# Substitutions in a minibinder against UPF0336 protein Kfla_6183

The target is UPF0336 protein Kfla_6183, or possibly one domain of it.

Target sequence: MTIDATMVGRSYTAAETYQVGREKIREFAAAIGDPNPAYTGDDAVAPPTFAFVLGSRALEQLLGDPELGLRLDRIVHGAQKFSWTRPIKAGDEIAATATITTVRKAGDVEVIMYETALTSVAGEPIATSTSTISHNRADA

Starting binder sequence: RLTASEVNDRAWRRGKLEIDLDGDDDDDEEDRIYREQLAAAAEITGNRELPRIIARALRRFFR

Predicted structure:
Amino acid sequence: MTIDATMVGRSYTAAETYQVGREKIREFAAAIGDPNPAYTGDDAVAPPTFAFVLGSRALEQLLGDPELGLRLDRIVHGAQKFSWTRPIKAGDEIAATATITTVRKAGDVEVIMYETALTSVAGEPIATSTSTISHNRADA
Amino acid sequence: RLTASEVNDRAWRRGKLEIDLDGDDDDDEEDRIYREQLAAAAEITGNRELPRIIARALRRFFR
């Protein structure tokens, strides 16, 4: 089992939307050491890297696709990019869909790029995450 | 000497963020701070494998 270009365009939608909670935002901001008051209170916005949390449930489905045949102990996260139309904020309810955009092979190393759309349940685009993972099929 | 607040302000002003977890450039203090934030984000997802995938990238680089 191996990946190839026919898998470009496959998408994975998180089974549940993510309800963005002010306590989770505050705890994350504290964990990363950012005391900005914008991250606290009923109207808190989330720090930028919080977007990774929102896309993770879609990523889990991608990683679990048996047709990709990915071994989790062989995966390395390579690049991570985000862009926003607005900050993620407390009270948002976010749907996440990851789509494979590029598949490349170099010997036993497979590079997968995927884009995750983060949208409100009303359909408002909020953020886009673009990610690269490497997978090594060699048993070294 | 960058703080988390300063690097997050940069992301907000730019409207975007780019992090190279597999890069060769460990001299970029901004990039290192974002990598640590990604590791923290992976921890709070509740997925037990995501922190390992992020830590594996960091270990490969720094070990």

Every structure and binding effect described here is predicted by computation rather than measured.

## 1. D9G and Q37E

D9G replaces an aspartate in binder helix 1 that grazes target Asn36. Q37E replaces a helix 2 glutamine that rests against target Ile32 and hydrogen-bonds to Thr49. Predicted binding is greatly reduced, and the starting sequence remains the working design.

Glu37 keeps the glutamine's contacts, Gly9 has no lasting partner, and binder Ser5 loses its hydrogen bond to target Asp34. Glycine may loosen the helix, or a charge beside Ile32 may be costly.

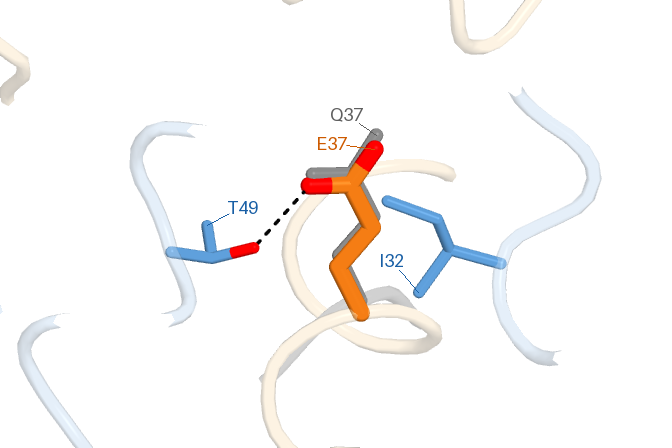
Q37E beside target Ile32 and Thr49, with the old side chain gray, the new one orange and target residues blue. These views use one predicted model apiece and draw its polar contacts as dashes; the text follows the consensus of the predictions, so the two can differ.

## 2. A57S

A57S adds a hydroxyl to a binder loop alanine that only brushes target Val76 and His77. The candidate ranks better and becomes the working design.

Ser57 lies against His77 and hydrogen-bonds to its backbone. This small polar anchor apparently outweighs the loss of a backbone hydrogen bond between binder Leu21 and target Gly78.

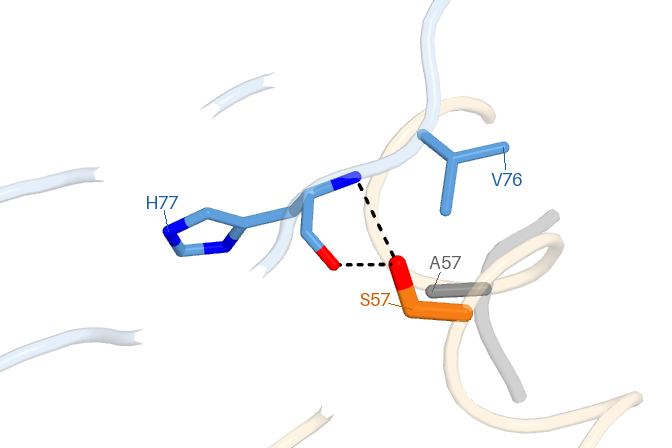
A57S beside target Val76 and His77.

## 3. W12L and S57V

W12L shrinks a helix 1 tryptophan that hydrogen-bonds to target Tyr39 and sits among Pro47, Pro48, Trp84 and Pro87. S57V removes the hydroxyl near target His77. Predicted affinity falls, and neither substitution is kept.

Leu12 reaches only Tyr39 and Pro48, while Val57 touches His77 without a hydrogen bond. Either the lost ring surface or the lost polar contact could be responsible.

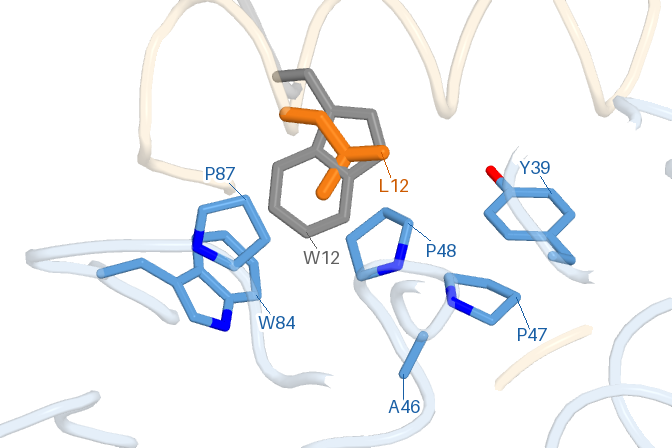
W12L among target Tyr39, Pro47, Pro48, Trp84 and Pro87.

## 4. Q37M and S57Y

Q37M removes the binder amide bonded to target Thr49, and S57Y enlarges the loop residue bonded to target His77. The calculation strongly disfavors the pair, which is dropped.

Met37 retains only target Ile32. Tyr57 hydrogen-bonds to His77 and reaches target Leu59 and Leu72, but the binder shifts, and its Leu38 and Ala41 lose contacts. The missing Thr49 anchor, the bulky ring or both may unseat helix 2.

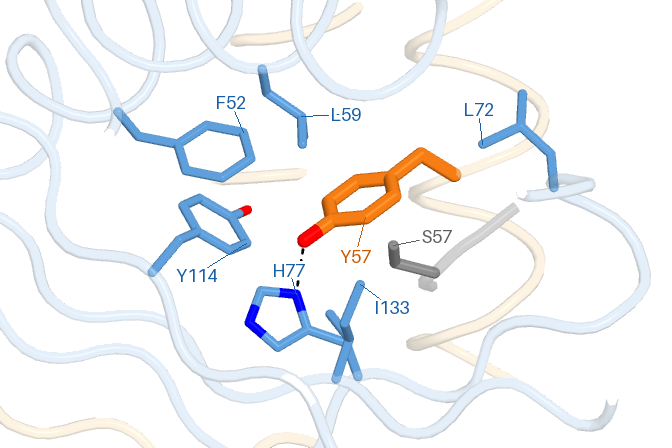
S57Y near target Leu59, Leu72 and His77, with the old binder overlaid on the new pose.

## 5. A4R and A42E

A4R changes a helix 1 alanine touching target Asp34, and A42E changes a helix 2 alanine at the edge of target Phe52. This candidate ranks far worse and is discarded.

Arg4 lies along target Gly33 and Asp34 without forming a salt bridge, and Glu42 presses against Phe52. A carboxylate against a nonpolar ring is a plausible penalty, although neither substitution is tested alone.

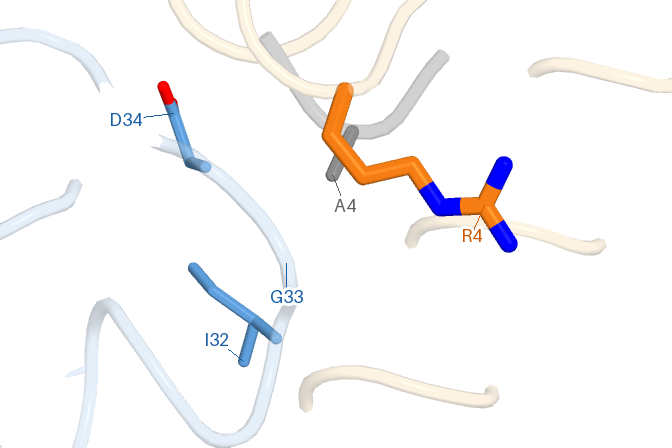
A4R beside target Ile32, Gly33 and Asp34.

## 6. I54Q and R56S

I54Q alters a helix 3 residue touching target His77. R56S shortens a loop arginine that hydrogen-bonds to the backbone of target Leu72 and Ile75 and contacts Asp73 and Val76. The pair is predicted to diminish binding and is not retained.

Gln54 meets Val76 instead, and Ser56 disengages. The pose changes, and binder Asn47 loses its hydrogen bond to target Glu60. Weaker anchoring around helix 3 may allow this movement.

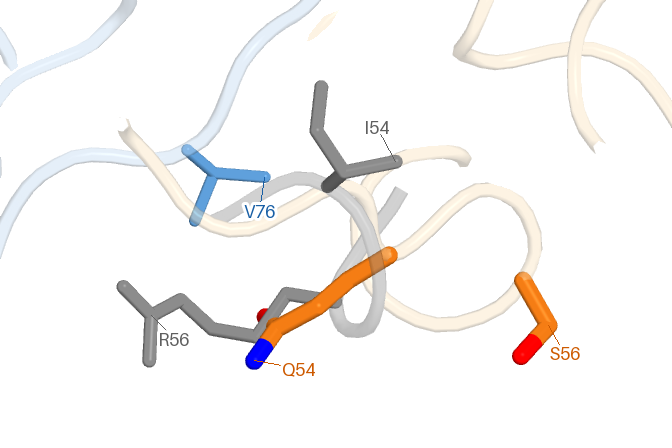
R56S and I54Q with target Val76, the old binder overlaid on the new pose.

## 7. G15S and E18V

G15S replaces a loop glycine whose backbone pairs with target Trp84, and E18V replaces a strand residue lying against target Lys81. Predicted binding is reduced, so the working design stands.

Both new residues preserve these contacts, which therefore do not explain the result. The loop may need glycine's flexibility, or Lys81 may prefer an acidic neighbor.

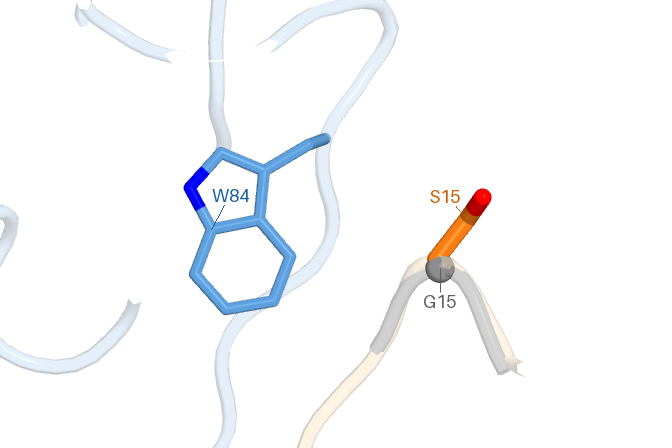
G15S beside target Trp84.

## 8. Q37V

Q37V alone replaces the helix 2 glutamine that touches target Ile32 and hydrogen-bonds to Thr49. Predicted affinity falls sharply, and glutamine stays.

Val37 contacts target Phe28, Thr49 and Phe52 but loses the hydrogen bond, and binder Gly15 no longer pairs with target Trp84. The site seems to prefer a neutral polar side chain, which would also fit the glutamate and methionine candidates.

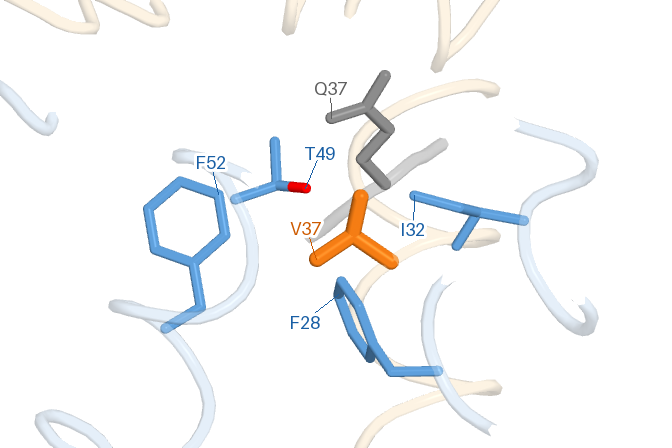
Q37V among target Phe28, Ile32, Thr49 and Phe52.

## 9. W12Y and L17W

W12Y exchanges the binder ring bonded to target Tyr39. L17W enlarges a strand leucine nestled against target Phe82 and Trp84. The candidate ranks worse and is set aside.

Tyr12 keeps the surrounding ring contacts but hydrogen-bonds to the backbone of target Ala46 and Pro47 instead. Trp17 still touches Trp84 and pairs with the Phe82 backbone, yet loses its packing against Phe82, suggesting that it may be too bulky.

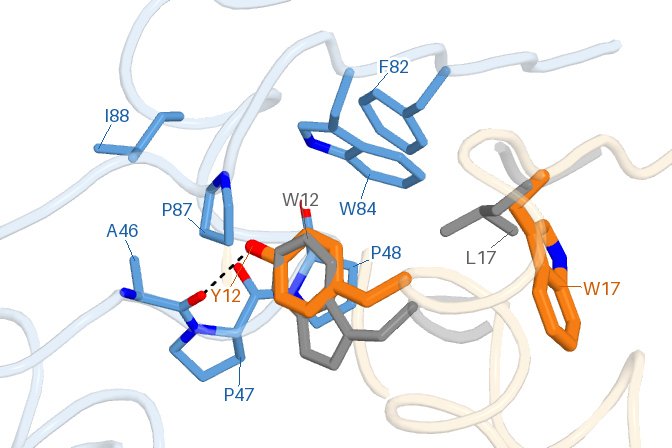
W12Y and L17W near target Ala46, Pro47, Phe82 and Trp84.

## 10. W12F and A40I

W12F removes the binder's hydrogen-bond donor to target Tyr39, and A40I enlarges a helix 2 alanine that scarcely reaches target Phe28 and Ile32. Predicted binding is improved, and both substitutions join A57S in the working design.

Phe12 fits against target Tyr39, Pro48 and Pro87, while Ile40 covers Phe28, Ala31 and Ile32. Binder Leu58 and Phe61 gain contact with target Val76, although Ser57 loses its hydrogen bond. Added hydrophobic burial is a likely reason, but the two contributions cannot be separated.

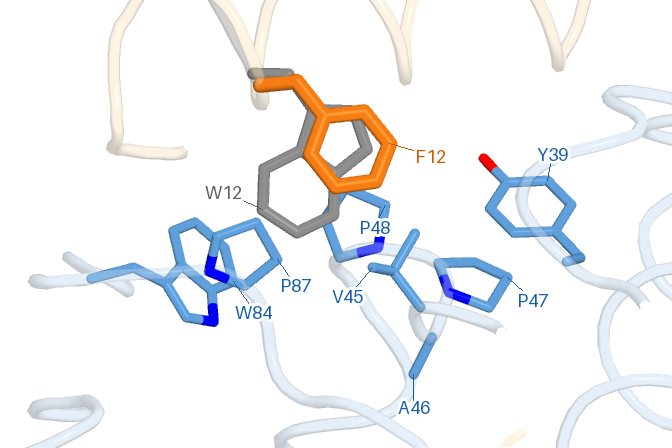
W12F among target Tyr39, Pro48, Trp84 and Pro87.

## 11. D22E and N47S

D22E lengthens a binder loop aspartate with no stable partner, and N47S shortens a loop asparagine bonded to target Glu60. Predicted binding is essentially unchanged, and neither is adopted.

Glu22 reaches target Gly78. Ser47 maintains the hydrogen bond to Glu60, so a hydroxyl appears able to stand in for the amide.

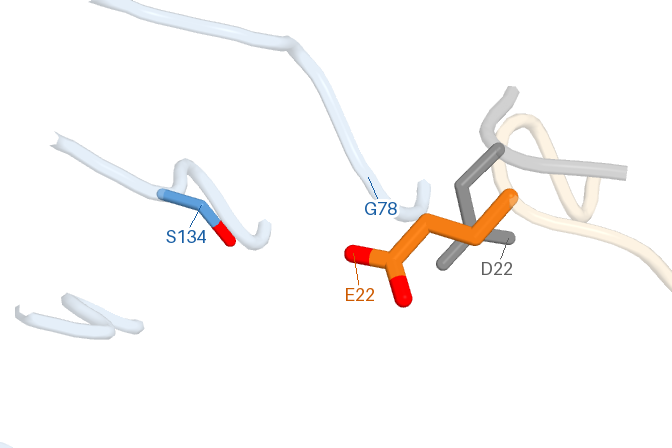
D22E near target Gly78 and Ser134.

## 12. S5T and R13E

In binder helix 1, S5T modifies a serine bonded to target Asp34, and R13E reverses the charge of a residue without persistent target contact. The candidate ranks about level with the working design, which is retained.

Thr5 makes the same hydrogen bond and Glu13 remains unengaged, probably leaving the interface much as it is.

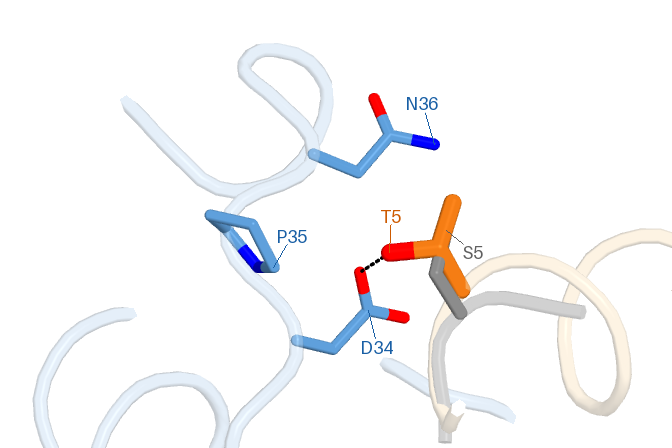
S5T beside target Asp34, Pro35 and Asn36.

## 13. D22E and I54M

D22E again extends the unengaged loop aspartate, now with I54M at the helix 3 residue touching target His77. The calculation shows no clear preference, so the working design continues.

Glu22 forms a backbone hydrogen bond with target Gly78, and Met54 adds target Phe52. These gains may be offset as binder Leu58 and Phe61 leave target Val76.

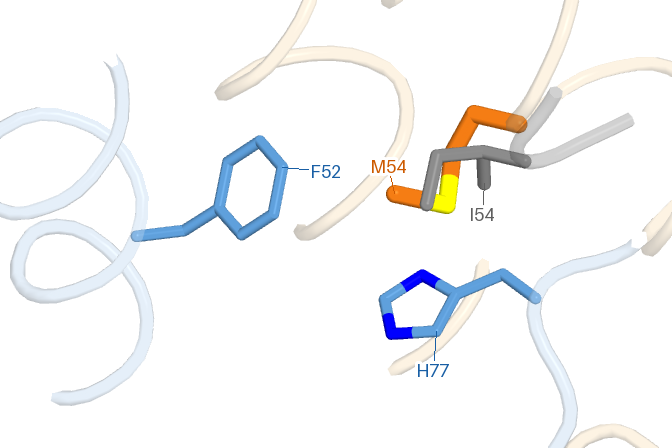
I54M beside target Phe52 and His77.

## 14. S5N and F61D

S5N changes the binder serine bonded to target Asp34. F61D removes a helix 4 ring resting on target Arg74, Val76 and Asn136. Predicted affinity holds roughly steady, and the pair is not carried forward.

Asn5 preserves the hydrogen bond, whereas Asp61 makes no lasting contact. The ring's contacts seem to contribute little, unless Asn5 compensates for them.

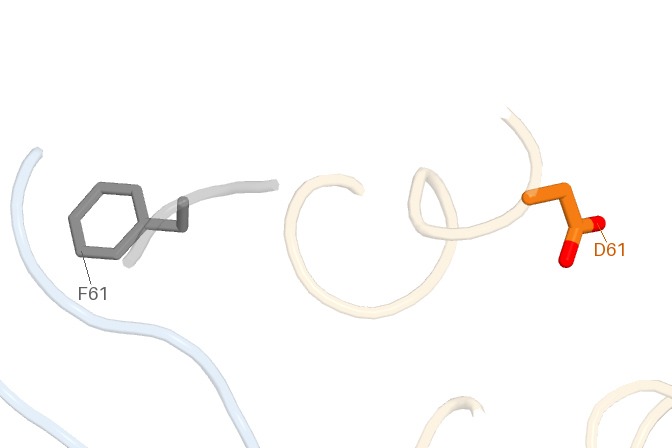
F61D, with the old binder overlaid on the new pose and no target residue near enough to draw.

## 15. K16V

K16V replaces a binder strand lysine alongside target Ser83. The ranking hardly moves, and lysine is kept.

Val16 touches target Lys81 as well as Ser83, and binder Glu18 gains a salt bridge to Lys81. The lack of benefit suggests that the strand's backbone pairing matters more than this side chain.

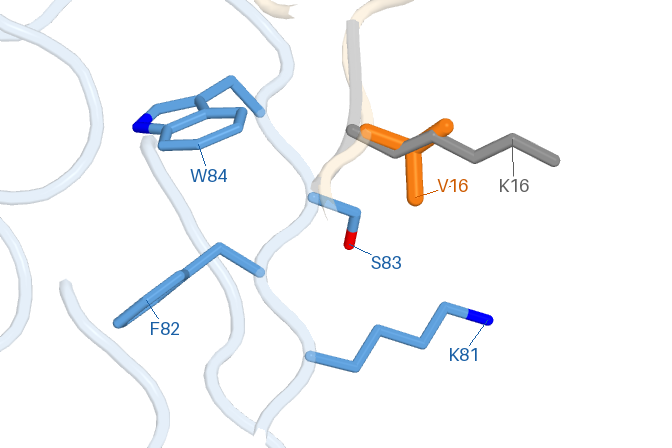
K16V alongside target Lys81, Phe82, Ser83 and Trp84.

## 16. A41L and F61Q

A41L enlarges a helix 2 alanine set against target Phe28 and Phe52, while F61Q replaces the ring on target Arg74, Val76 and Asn136. The calculation disfavors this candidate, and it is dropped.

Leu41 additionally reaches target Phe50 and Val53, but binder Leu38 loses target Gln80, and Gln61 disengages. Because losing the ring is tolerated in candidate 14, crowding by Leu41 is the likelier cause.

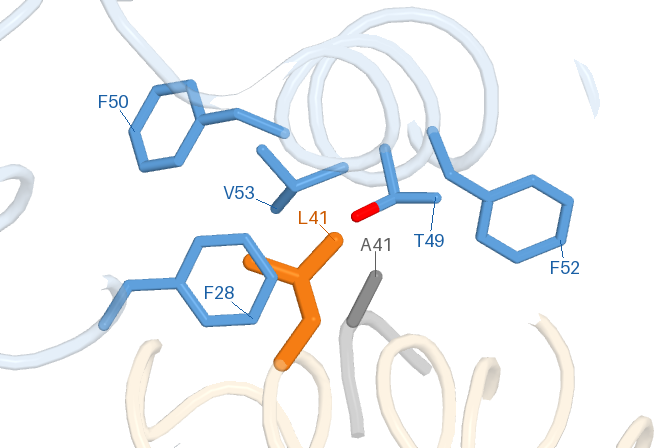
A41L among target Phe28, Phe50, Phe52 and Val53.

## 17. S5T and I53M

S5T revisits the serine bonded to target Asp34, and I53M changes a helix 3 residue spanning target Ile75, Val76 and His77. Predicted binding stays about the same, and neither substitution is taken up.

Both new residues reproduce the old contacts, suggesting that similar chemistry suffices at each site.

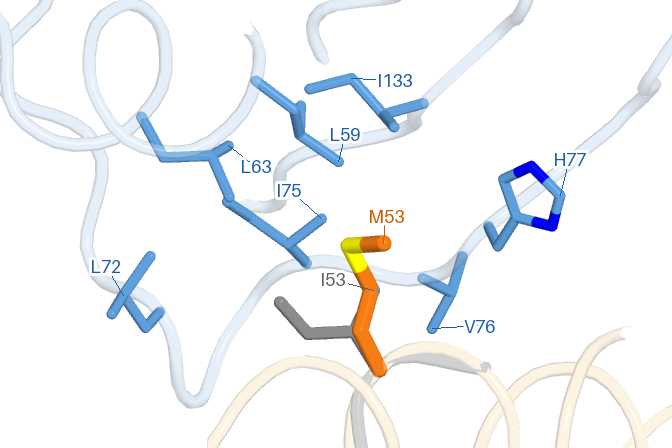
I53M near target Ile75, Val76 and His77.

## 18. F62T

F62T replaces a helix 4 phenylalanine touching target Val109. There is little change in predicted affinity, and phenylalanine remains.

Thr62 has no stable partner, so this contact near the binder's end appears dispensable.

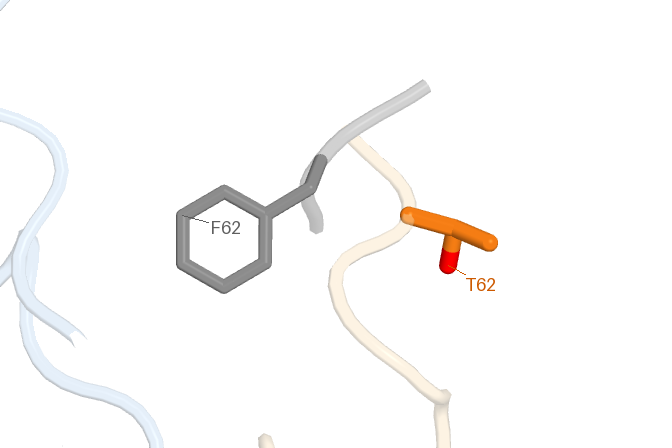
F62T, with the old binder overlaid on the new pose and no target residue near enough to draw.

## What the predictions favor

The best design overall is candidate 10, which carries W12F, A40I and A57S and ranks better than the starting binder.

Final binder sequence: RLTASEVNDRAFRRGKLEIDLDGDDDDDEEDRIYREQLAIAAEITGNRELPRIIARSLRRFFR

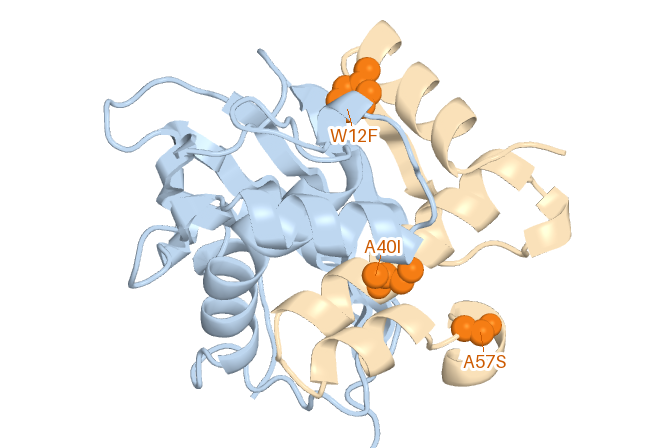
The final complex, with the target pale blue, the binder pale orange and the side chains changed by W12F, A40I and A57S as orange spheres.

Along binder helix 2, the predictions favor a hydrophobic face with a neutral polar anchor: Gln37 bonded to target Thr49, Ile40 over target Phe28 and Ile32, and a small Ala41 against target Phe52. Every candidate replacing Gln37 ranks far worse.

Elsewhere, the favored design places Phe12 against target Tyr39 and nearby prolines, and pairs the backbone of binder Gly15, Leu17 and Ile19 with target Trp84, Phe82 and Gln80. It keeps hydrophobic residues at positions 53 and 54 and Arg56 bonded to the target backbone. Serine is preferred to alanine at 57, although its hydrogen bond comes and goes between models. Binder positions 5 and 47 accept alternative small hydrogen-bonding residues, while 13, 16, 22, 61 and 62 appear permissive.

With the caution due to paired substitutions, the predictions argue against glycine in helix 1, acidic groups facing the target's hydrophobic patch, extra bulk at binder positions 17, 41 and 57, and shortening Arg56. Larger side chains seem useful only where they fill available space without displacing the existing anchors.